Student: What is the starting design, and how does it sit on its target, a phosphatidic acid phosphatase type 2/haloperoxidase domain-containing protein from a viral metagenome?

Target: MNNCTNLIEKLIYKLGKYGPIILLLYSLFLLWNNENLFFYYTIGIFVNSLLNLILKGILQHPRPSEDPKEFELALKNGKRFIFKDGIIPHDIFGMPSGHTQSAVFSSVYIYLSLRQVKVFVFYLVISLITIYQRIKYNYHTLLQTIIGGIIGIMFAYYVYYLAQEKITGSIREKPDDFAPI

Starting binder: SEQDEILDIVAELAEKVIEAELKEMGLSPDADVDVLLIQMQIFKVLVKVLKARKKAKKKKKKKS

Here is the predicted structure of the unmutated complex.
């Protein structure tokens, strides 16, 4: 391996690790001039992060790097965040993937907001690099990233619906008889 | 307003969650942290930005 290959691998690692942050900052820039979409994106991305923590606590799936014996012991003692090497605590739960859920949320919300395919392709490229990095470094299984993506898609649609309902809310301010159809 | 109420609730929740996560992990702001926590810290800053933008909009509306 030469120095050029090593630099590319380091770049891919950093882009994957920080992909959700890159997309967050770019999303804020893209939405800056639409106050309603900007507001709901800001609330949505934070609540998406809380949803990830809640779902991890409900599902209680170990990361692929987790030793089964240590995981069971931590779970039995109610210890979710542990120091494996005495350096950095980590969440022992891996499903859904937080990186994937965040990156996909941003991708879908921005596409729904802007309807610009070129921007969406950029978001997909960054999201794929992020997923690759999580799997390659054994932070998540493929299934954990797929579930993260599904939750990210669903929540992005929900938050975008809320943003659009606020714009059209005056039409529905009158008592709304439940109309079947 | 409804957006102001949502912002106040979420901002308070964000501060409590971020404090609890950092305290449990024993991490400083300069430590290598999970991206999820970085996004939550960015949200604290964004709460201030959202409040500043709404204040500026109200001031502009009153002058017109």
């Amino acid at each position: 391996m030469n120095n050029c290959t090593n630099l590319i691998e380091k770049l891919i690692y950093k882009l994957g690790k920080y992909g959700p942050i890159i997309l967050l900052l770019y999303s804020l820039f893209l939405l800056w001039n639409n106050e309603n979409l900007f507001f709901y994106y800001t609330i949505g991305i934070f609540v998406n992060s809380l949803l990830n923590l809640i779902l991890k606590g409900i599902l209680q799936h170990p990361r692929p790097s987790e030793d089964p014996k240590e995981f069971e012991l931590a779970l039995k003692n109610g210890k979710r965040f542990i120091f494996k090497d005495g350096i950095i605590p980590h969440d022992i739960f891996g499903m859904p993937s937080g990186h994937t859920q965040s990156a996909v949320f941003s991708s879908v919300y921005i596409y729904l907001s802007l309807r610009q395919v070129k921007v969406f392709v950029f978001y997909l490229v960054i999201s794929l690099i992020t997923i690759y990095q999580r799997i390659k470094y054994n932070y998540h299984t493929l299934l954990q990233t797929i579930i993260g993506g599904i939750i990210g898609i669903m929540f992005a649609y929900y938050v975008y619906y809320l943003a659009q309902e606020k714009i059209t809310g005056s039409i529905r301010e009158k008592p709304d008889d439940f109309a079947p159809i | 307003s409804e957006q102001d109420e949502i912002l106040d609730i979420v901002a308070e929740l964000a501060e409590k969650v971020i404090e609890a996560e950092l305290k449990e992990m024993g991490l400083s702001p300069d430590a290598d942290v999970d991206v999820l926590l970085i996004q939550m810290q960015i949200f604290k800053v964004l709460v201030k930005v959202l409040k500043a933008r709404k204040k500026a909009k109200k001031k502009k509306k009153k002058k017109s």

Tutor: Every structure here is modeled, so each effect on binding is a prediction. The binder has 64 residues, forming two helices joined by a loop. Helix 1 lies along target F39, I43, F46 and L50, while the loop reaches target I88 and P89. Helix 2 runs from target I21 and H99, past S49 and S102, to L28 and W32. The interface is mostly hydrophobic, with scattered hydrogen bonds and salt bridges.

Student: Binder L7 touches target F39, and binder R53 rests against target W32, hydrogen-bonding to its backbone. Does L7F+R53K improve complementarity?

Tutor: No, predicted binding worsens, and no reliable pose emerges. Phenylalanine may crowd its neighbor, or lysine may be a poor substitute for arginine's flat, hydrogen-bonding tip, but the two effects cannot be separated.

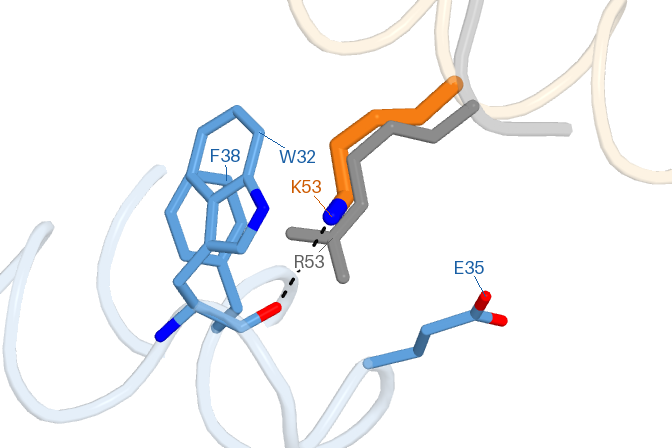
R53K near target W32, E35 and F38, with the old side chain in gray, the new one in orange and target residues in blue. Only one of the repeated predictions is pictured each time, with dashes for its possible hydrogen bonds; the description keeps to bonds found in a majority of the models.

Student: Binder K60, in helix 2, has no lasting target contact. True or false: K60A would outperform the starting design.

Tutor: False, the two are predicted to tie. Alanine makes no steady contact either. Some loop contacts change, but this position seems to contribute little, and we keep the start.

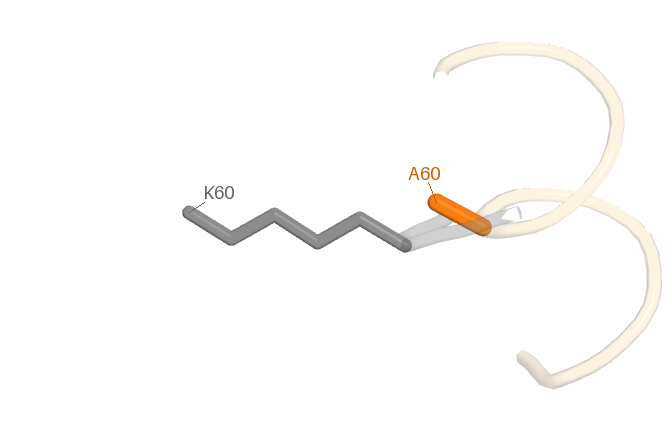
K60A, with no target residue close enough to draw.

Student: Binder V35, early in helix 2, touches target Y18, I21 and H99. Would V35A outcompete the starting design?

Tutor: Plausibly not; they look evenly matched in the models. The pose shifts, bringing A35 against target F81 and P89. New contacts along helix 1 may offset those lost, and the start remains the current lead.

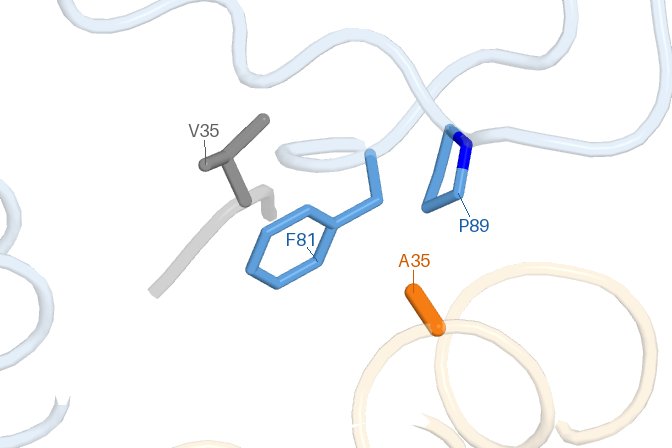
V35A near target F81 and P89, with the old binder laid onto the new pose.

Student: Binder L27, in the loop, leans on target P89. Does L27D make the association less stable?

Tutor: No, it is predicted to become more stable, and this design becomes the current lead. D27 only grazes target F83, so contacts do not explain the gain. Perhaps a small polar residue suits this loop better than leucine.

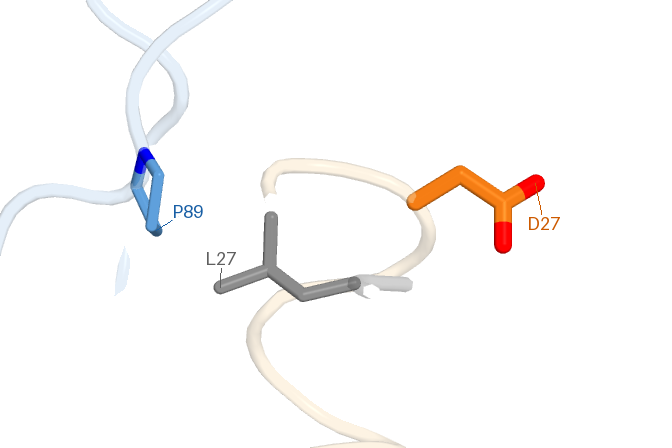
L27D beside target P89.

Student: Binder V35 now touches target K17, Y18, I21 and H99. Does V35L improve complementarity?

Tutor: No, modeled binding worsens. Leucine keeps target I21 and H99 but trades K17 and Y18 for P20. The pose shifts, and helix 1 loses contacts with target I43, F81 and P89. The longer side chain may push the binder out of place.

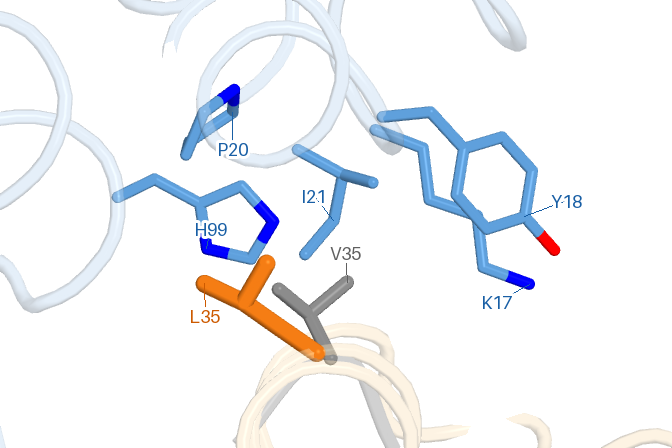
V35L among target K17, Y18, P20, I21 and H99.

Student: With binder V35 in that same site and binder L46 against target L28 and T42, true or false: V35L+L46M would outperform the current lead.

Tutor: False, it is expected to underperform. L35 again meets target P20, I21 and H99, while M46 adds target F38. V35L loses ground alone too, so methionine's share is unclear, but it brings no rescue.

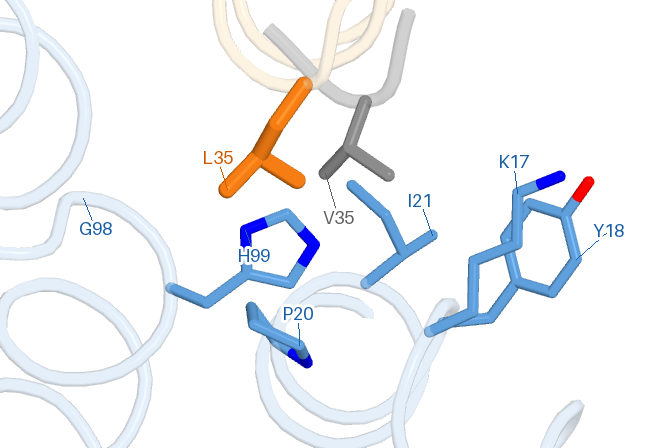
The V35L replacement near target K17, Y18, P20, I21, G98 and H99.

Student: Binder D27 skims target F83, and binder Q39, in helix 2, touches target I21 and hydrogen-bonds to S102. Would D27N+Q39N outcompete the current lead?

Tutor: Yes, by a large predicted margin, and both replacements carry forward. N27 has no steady contact, while N39 touches target L24 and hydrogen-bonds to S49 and S102. Binder E21 also gains target L53 and a salt bridge with R80. The shorter amide plausibly fits the serines better, though neither replacement can take sole credit.

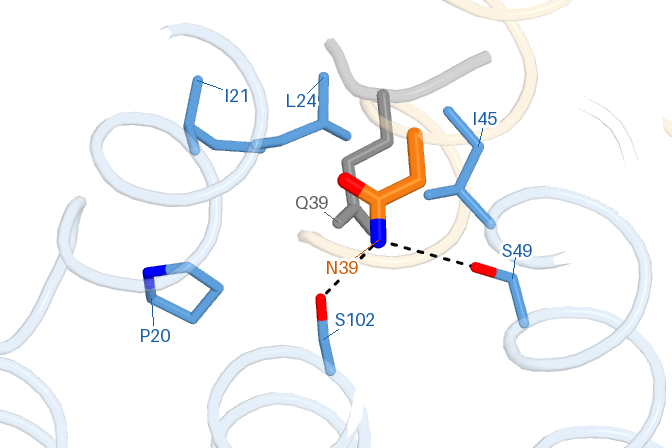
Q39N among target P20, I21, L24, I45, S49 and S102.

Student: In this lead, binder V35 contacts target P20, I21 and H99. Does V35L make the association less stable here?

Tutor: Yes, far less stable in the prediction. Leucine has the same partners, but binder L36 loses target N52, binder N39 loses target L24, and a loop hydrogen bond to target I87 disappears. Extra bulk seems to unsettle the neighbors.

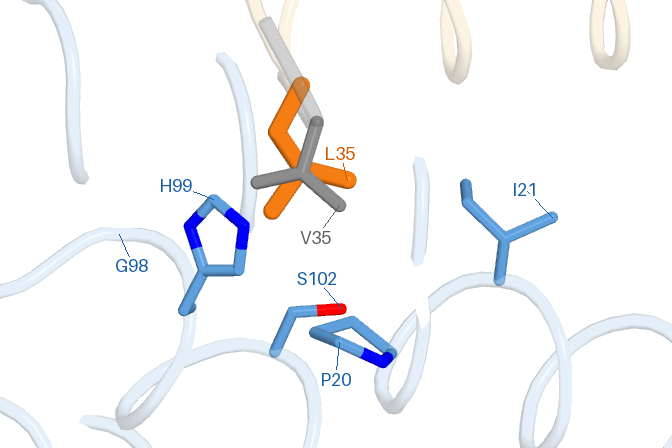
V35L near target P20, I21, G98, H99 and S102.

Student: Binder L36 lies against target S49, N52 and L53, and binder N39 touches target L24 while bonding to both serines. Does L36Q+N39E improve complementarity?

Tutor: No, computed binding worsens. Q36 adds a hydrogen bond to target N52, but E39 loses the one to S49. The pose shifts, and the start of helix 1 lets go of target K166 and N36. Burying a charge could be costly, as could losing leucine; this design cannot tell us which.

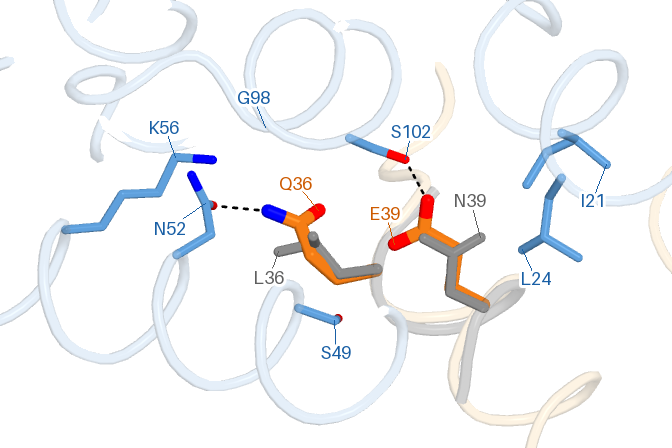
L36Q+N39E near target I21, L24, S49, N52, K56, G98 and S102.

Student: Binder M25, at the end of helix 1, touches target F81 and P89. True or false: M25L would outperform the current lead.

Tutor: False, the prediction is a tie, so methionine stays. L25 has no steady contact, and binder S28 loses its hydrogen bond to the backbone of target I87. These contacts appear dispensable here.

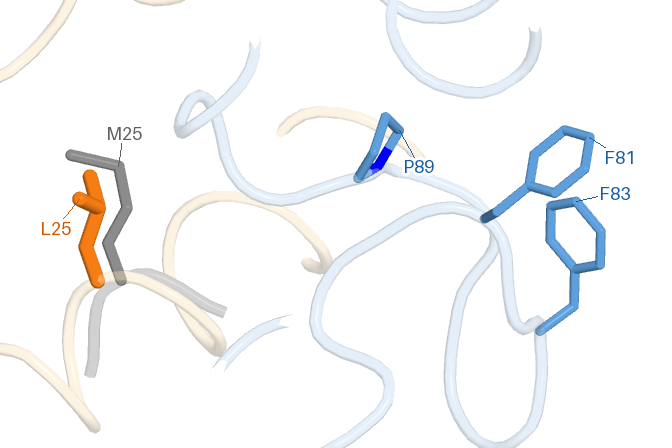
M25L near target F81, F83 and P89.

Student: Binder A31, in the loop, rests on target P89. Would A31S outcompete the current lead?

Tutor: No, it is predicted to lose heavily. With no dependable pose, there are no new contacts to interpret. A hydroxyl might be unwelcome against the proline ring, or might change the loop's shape.

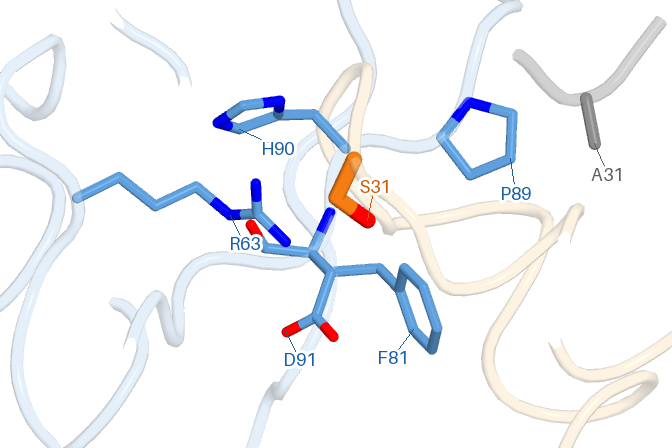
A31S near target R63, F81, P89, H90 and D91, with the variant laid onto the earlier design's pose.

Student: Binder I38, in helix 2, touches target I21. Does I38W make the association less stable?

Tutor: No, modeled stability is about the same, and we keep isoleucine. Tryptophan touches the same target residue, suggesting there is room for its ring but little to gain.

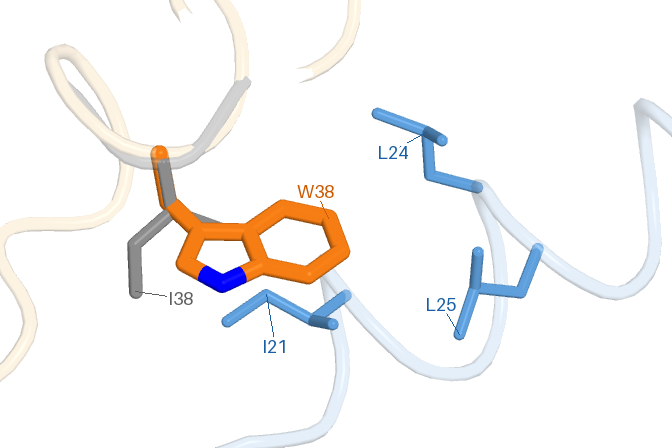
I38W beside target I21, L24 and L25.

Student: Binder L46 sits against target L28 and T42. Does L46M alone improve complementarity?

Tutor: No, predicted binding worsens sharply. Methionine keeps both partners, yet helix 1 loses contacts with target N36, I43 and F46. Leucine's branched shape may seat the helices better than a flexible chain does.

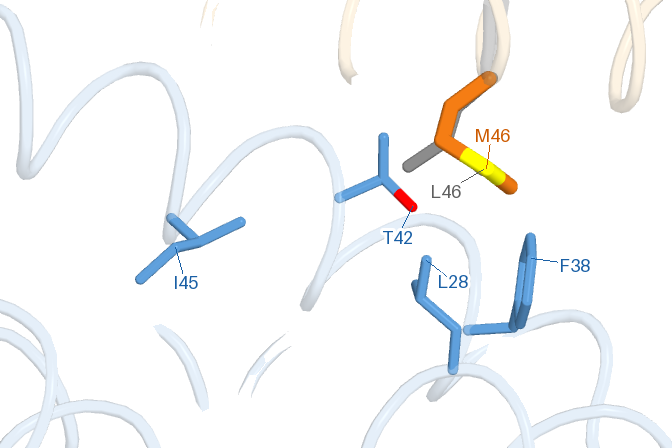
L46M among target L28, F38, T42 and I45.

Student: Binder Q3, early in helix 1, hydrogen-bonds to target N36 and touches target F39. True or false: Q3F would outperform the current lead.

Tutor: False, it is expected to fall far behind. F3 finds no steady partner, the pose shifts, and binder E2 and I6 lose their contacts with target K166, F39 and I43. The amide probably anchors this end through a bond that phenylalanine cannot make.

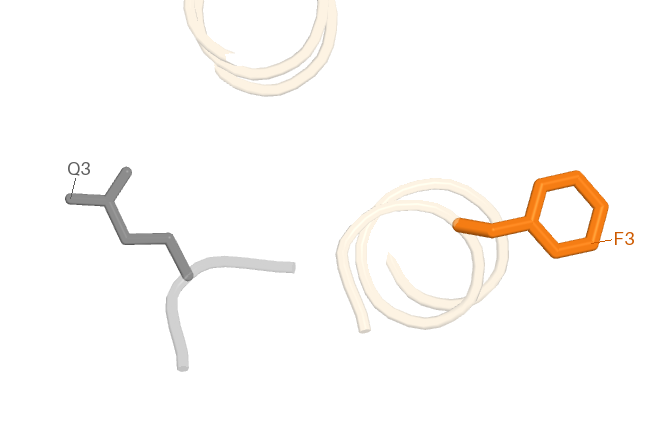
Q3F with the old binder laid onto the new pose and no target residue close enough to draw.

Student: Binder N39 touches target L24 and hydrogen-bonds to S49 and S102. Would N39Y outcompete the current lead?

Tutor: No, the models have it losing by a wide margin. Tyrosine keeps target L24 but bonds to neither serine, and several helix 1 contacts go. Its ring is probably too large for this polar spot.

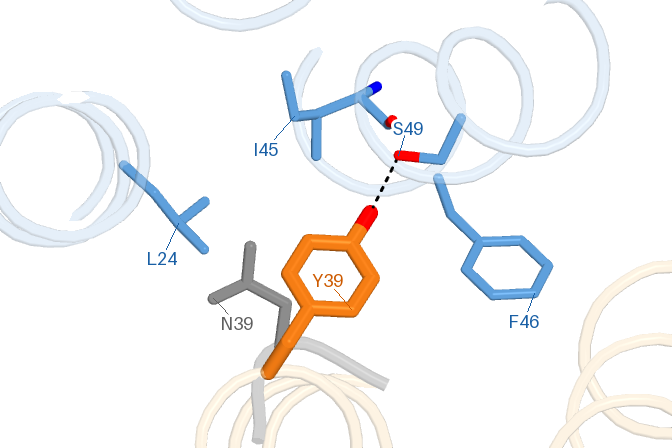
N39Y near target L24, I45, F46 and S49, with the old binder laid onto the new pose.

Student: Binder D30, in the loop, only brushes target I88. Does D30E make the association less stable?

Tutor: No, predicted stability rises, and this becomes the current lead. E30 settles against target I88, and binder I42 gains target I21. The extra methylene likely supplies reach and nonpolar surface while keeping the charge.

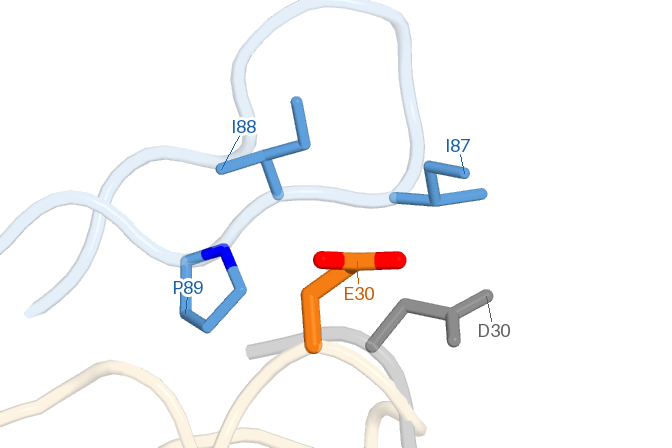
D30E beside target I87, I88 and P89.

Student: Binder L36 contacts target S49, N52 and L53. Does L36Q alone improve complementarity?

Tutor: No, computed binding is much worse. Glutamine hydrogen-bonds to target S49 and the backbone of G98 but gives up L53, and binder E21 loses target L53 and R80. The new bonds apparently cannot repay the loss of a hydrophobic side chain.

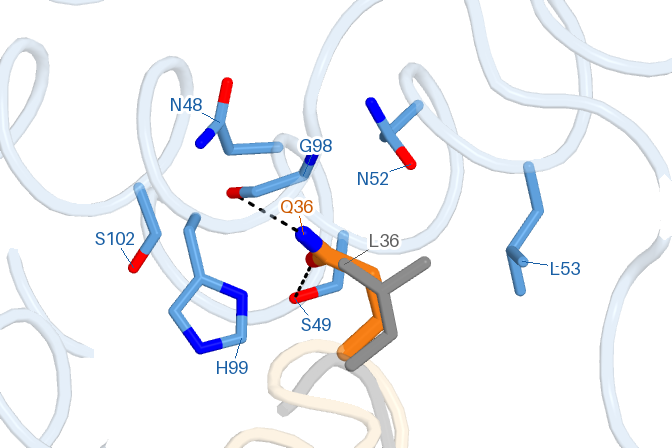
L36Q among target N48, S49, N52, L53, G98, H99 and S102.

Student: Binder L46 still touches target L28 and T42. True or false: with E30 in place, L46M would outperform the current lead.

Tutor: False, it is predicted to underperform badly. Methionine also reaches target F38, but the salt bridge to target R80 and the hydrogen bond to target I87 vanish. Again, leucine's shape seems to matter more than added reach.

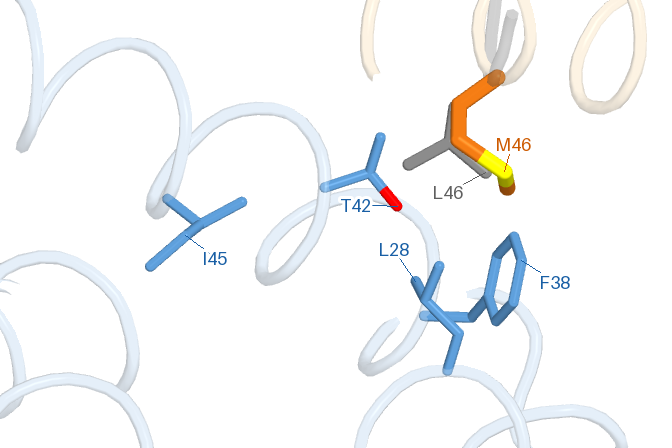
L46M near target L28, F38, T42 and I45.

Student: Which design is best overall?

Tutor: The one carrying L27N+D30E+Q39N relative to the start. Its predicted binding is far better, and its interface is modeled with confidence.

Final binder: SEQDEILDIVAELAEKVIEAELKEMGNSPEADVDVLLINMQIFKVLVKVLKARKKAKKKKKKKS

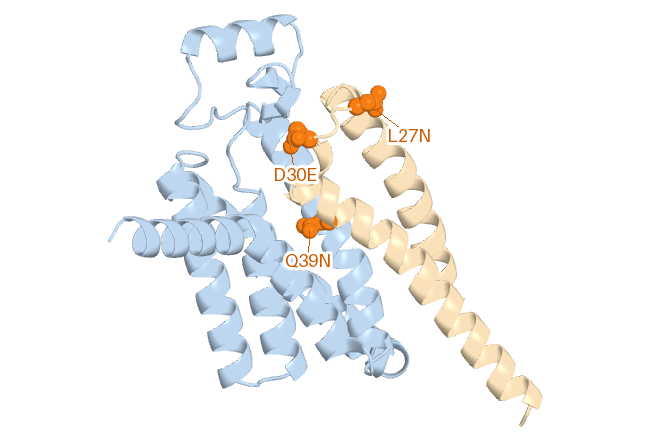
The final complex, with the target in pale blue, the binder in pale orange and side chains that differ from the start as orange spheres.

Student: What does this target want from a binder?

Tutor: The predictions favor a hydrophobic face, with binder I6, L7, V10, M40, F43 and L50 covering the target surface around F39, I43 and F46, though most of these are never varied. They favor leucine at binder 36 and 46 and a compact residue at 35. Polar partners belong at specific spots: binder Q3 for target N36, and a short amide at binder 39 for target S49 and S102. In the loop, they favor a small polar residue at 27, glutamate at 30 and alanine at 31. Binder positions 25, 38 and 60 tolerate the replacements tried.

The models argue against leucine at binder 35, glutamine at 36, methionine at 46, serine at 31, the aromatic replacements at 3 and 39, and the pair L7F+R53K. An added contact is a poor guide when the rest of the interface loosens to make room for it.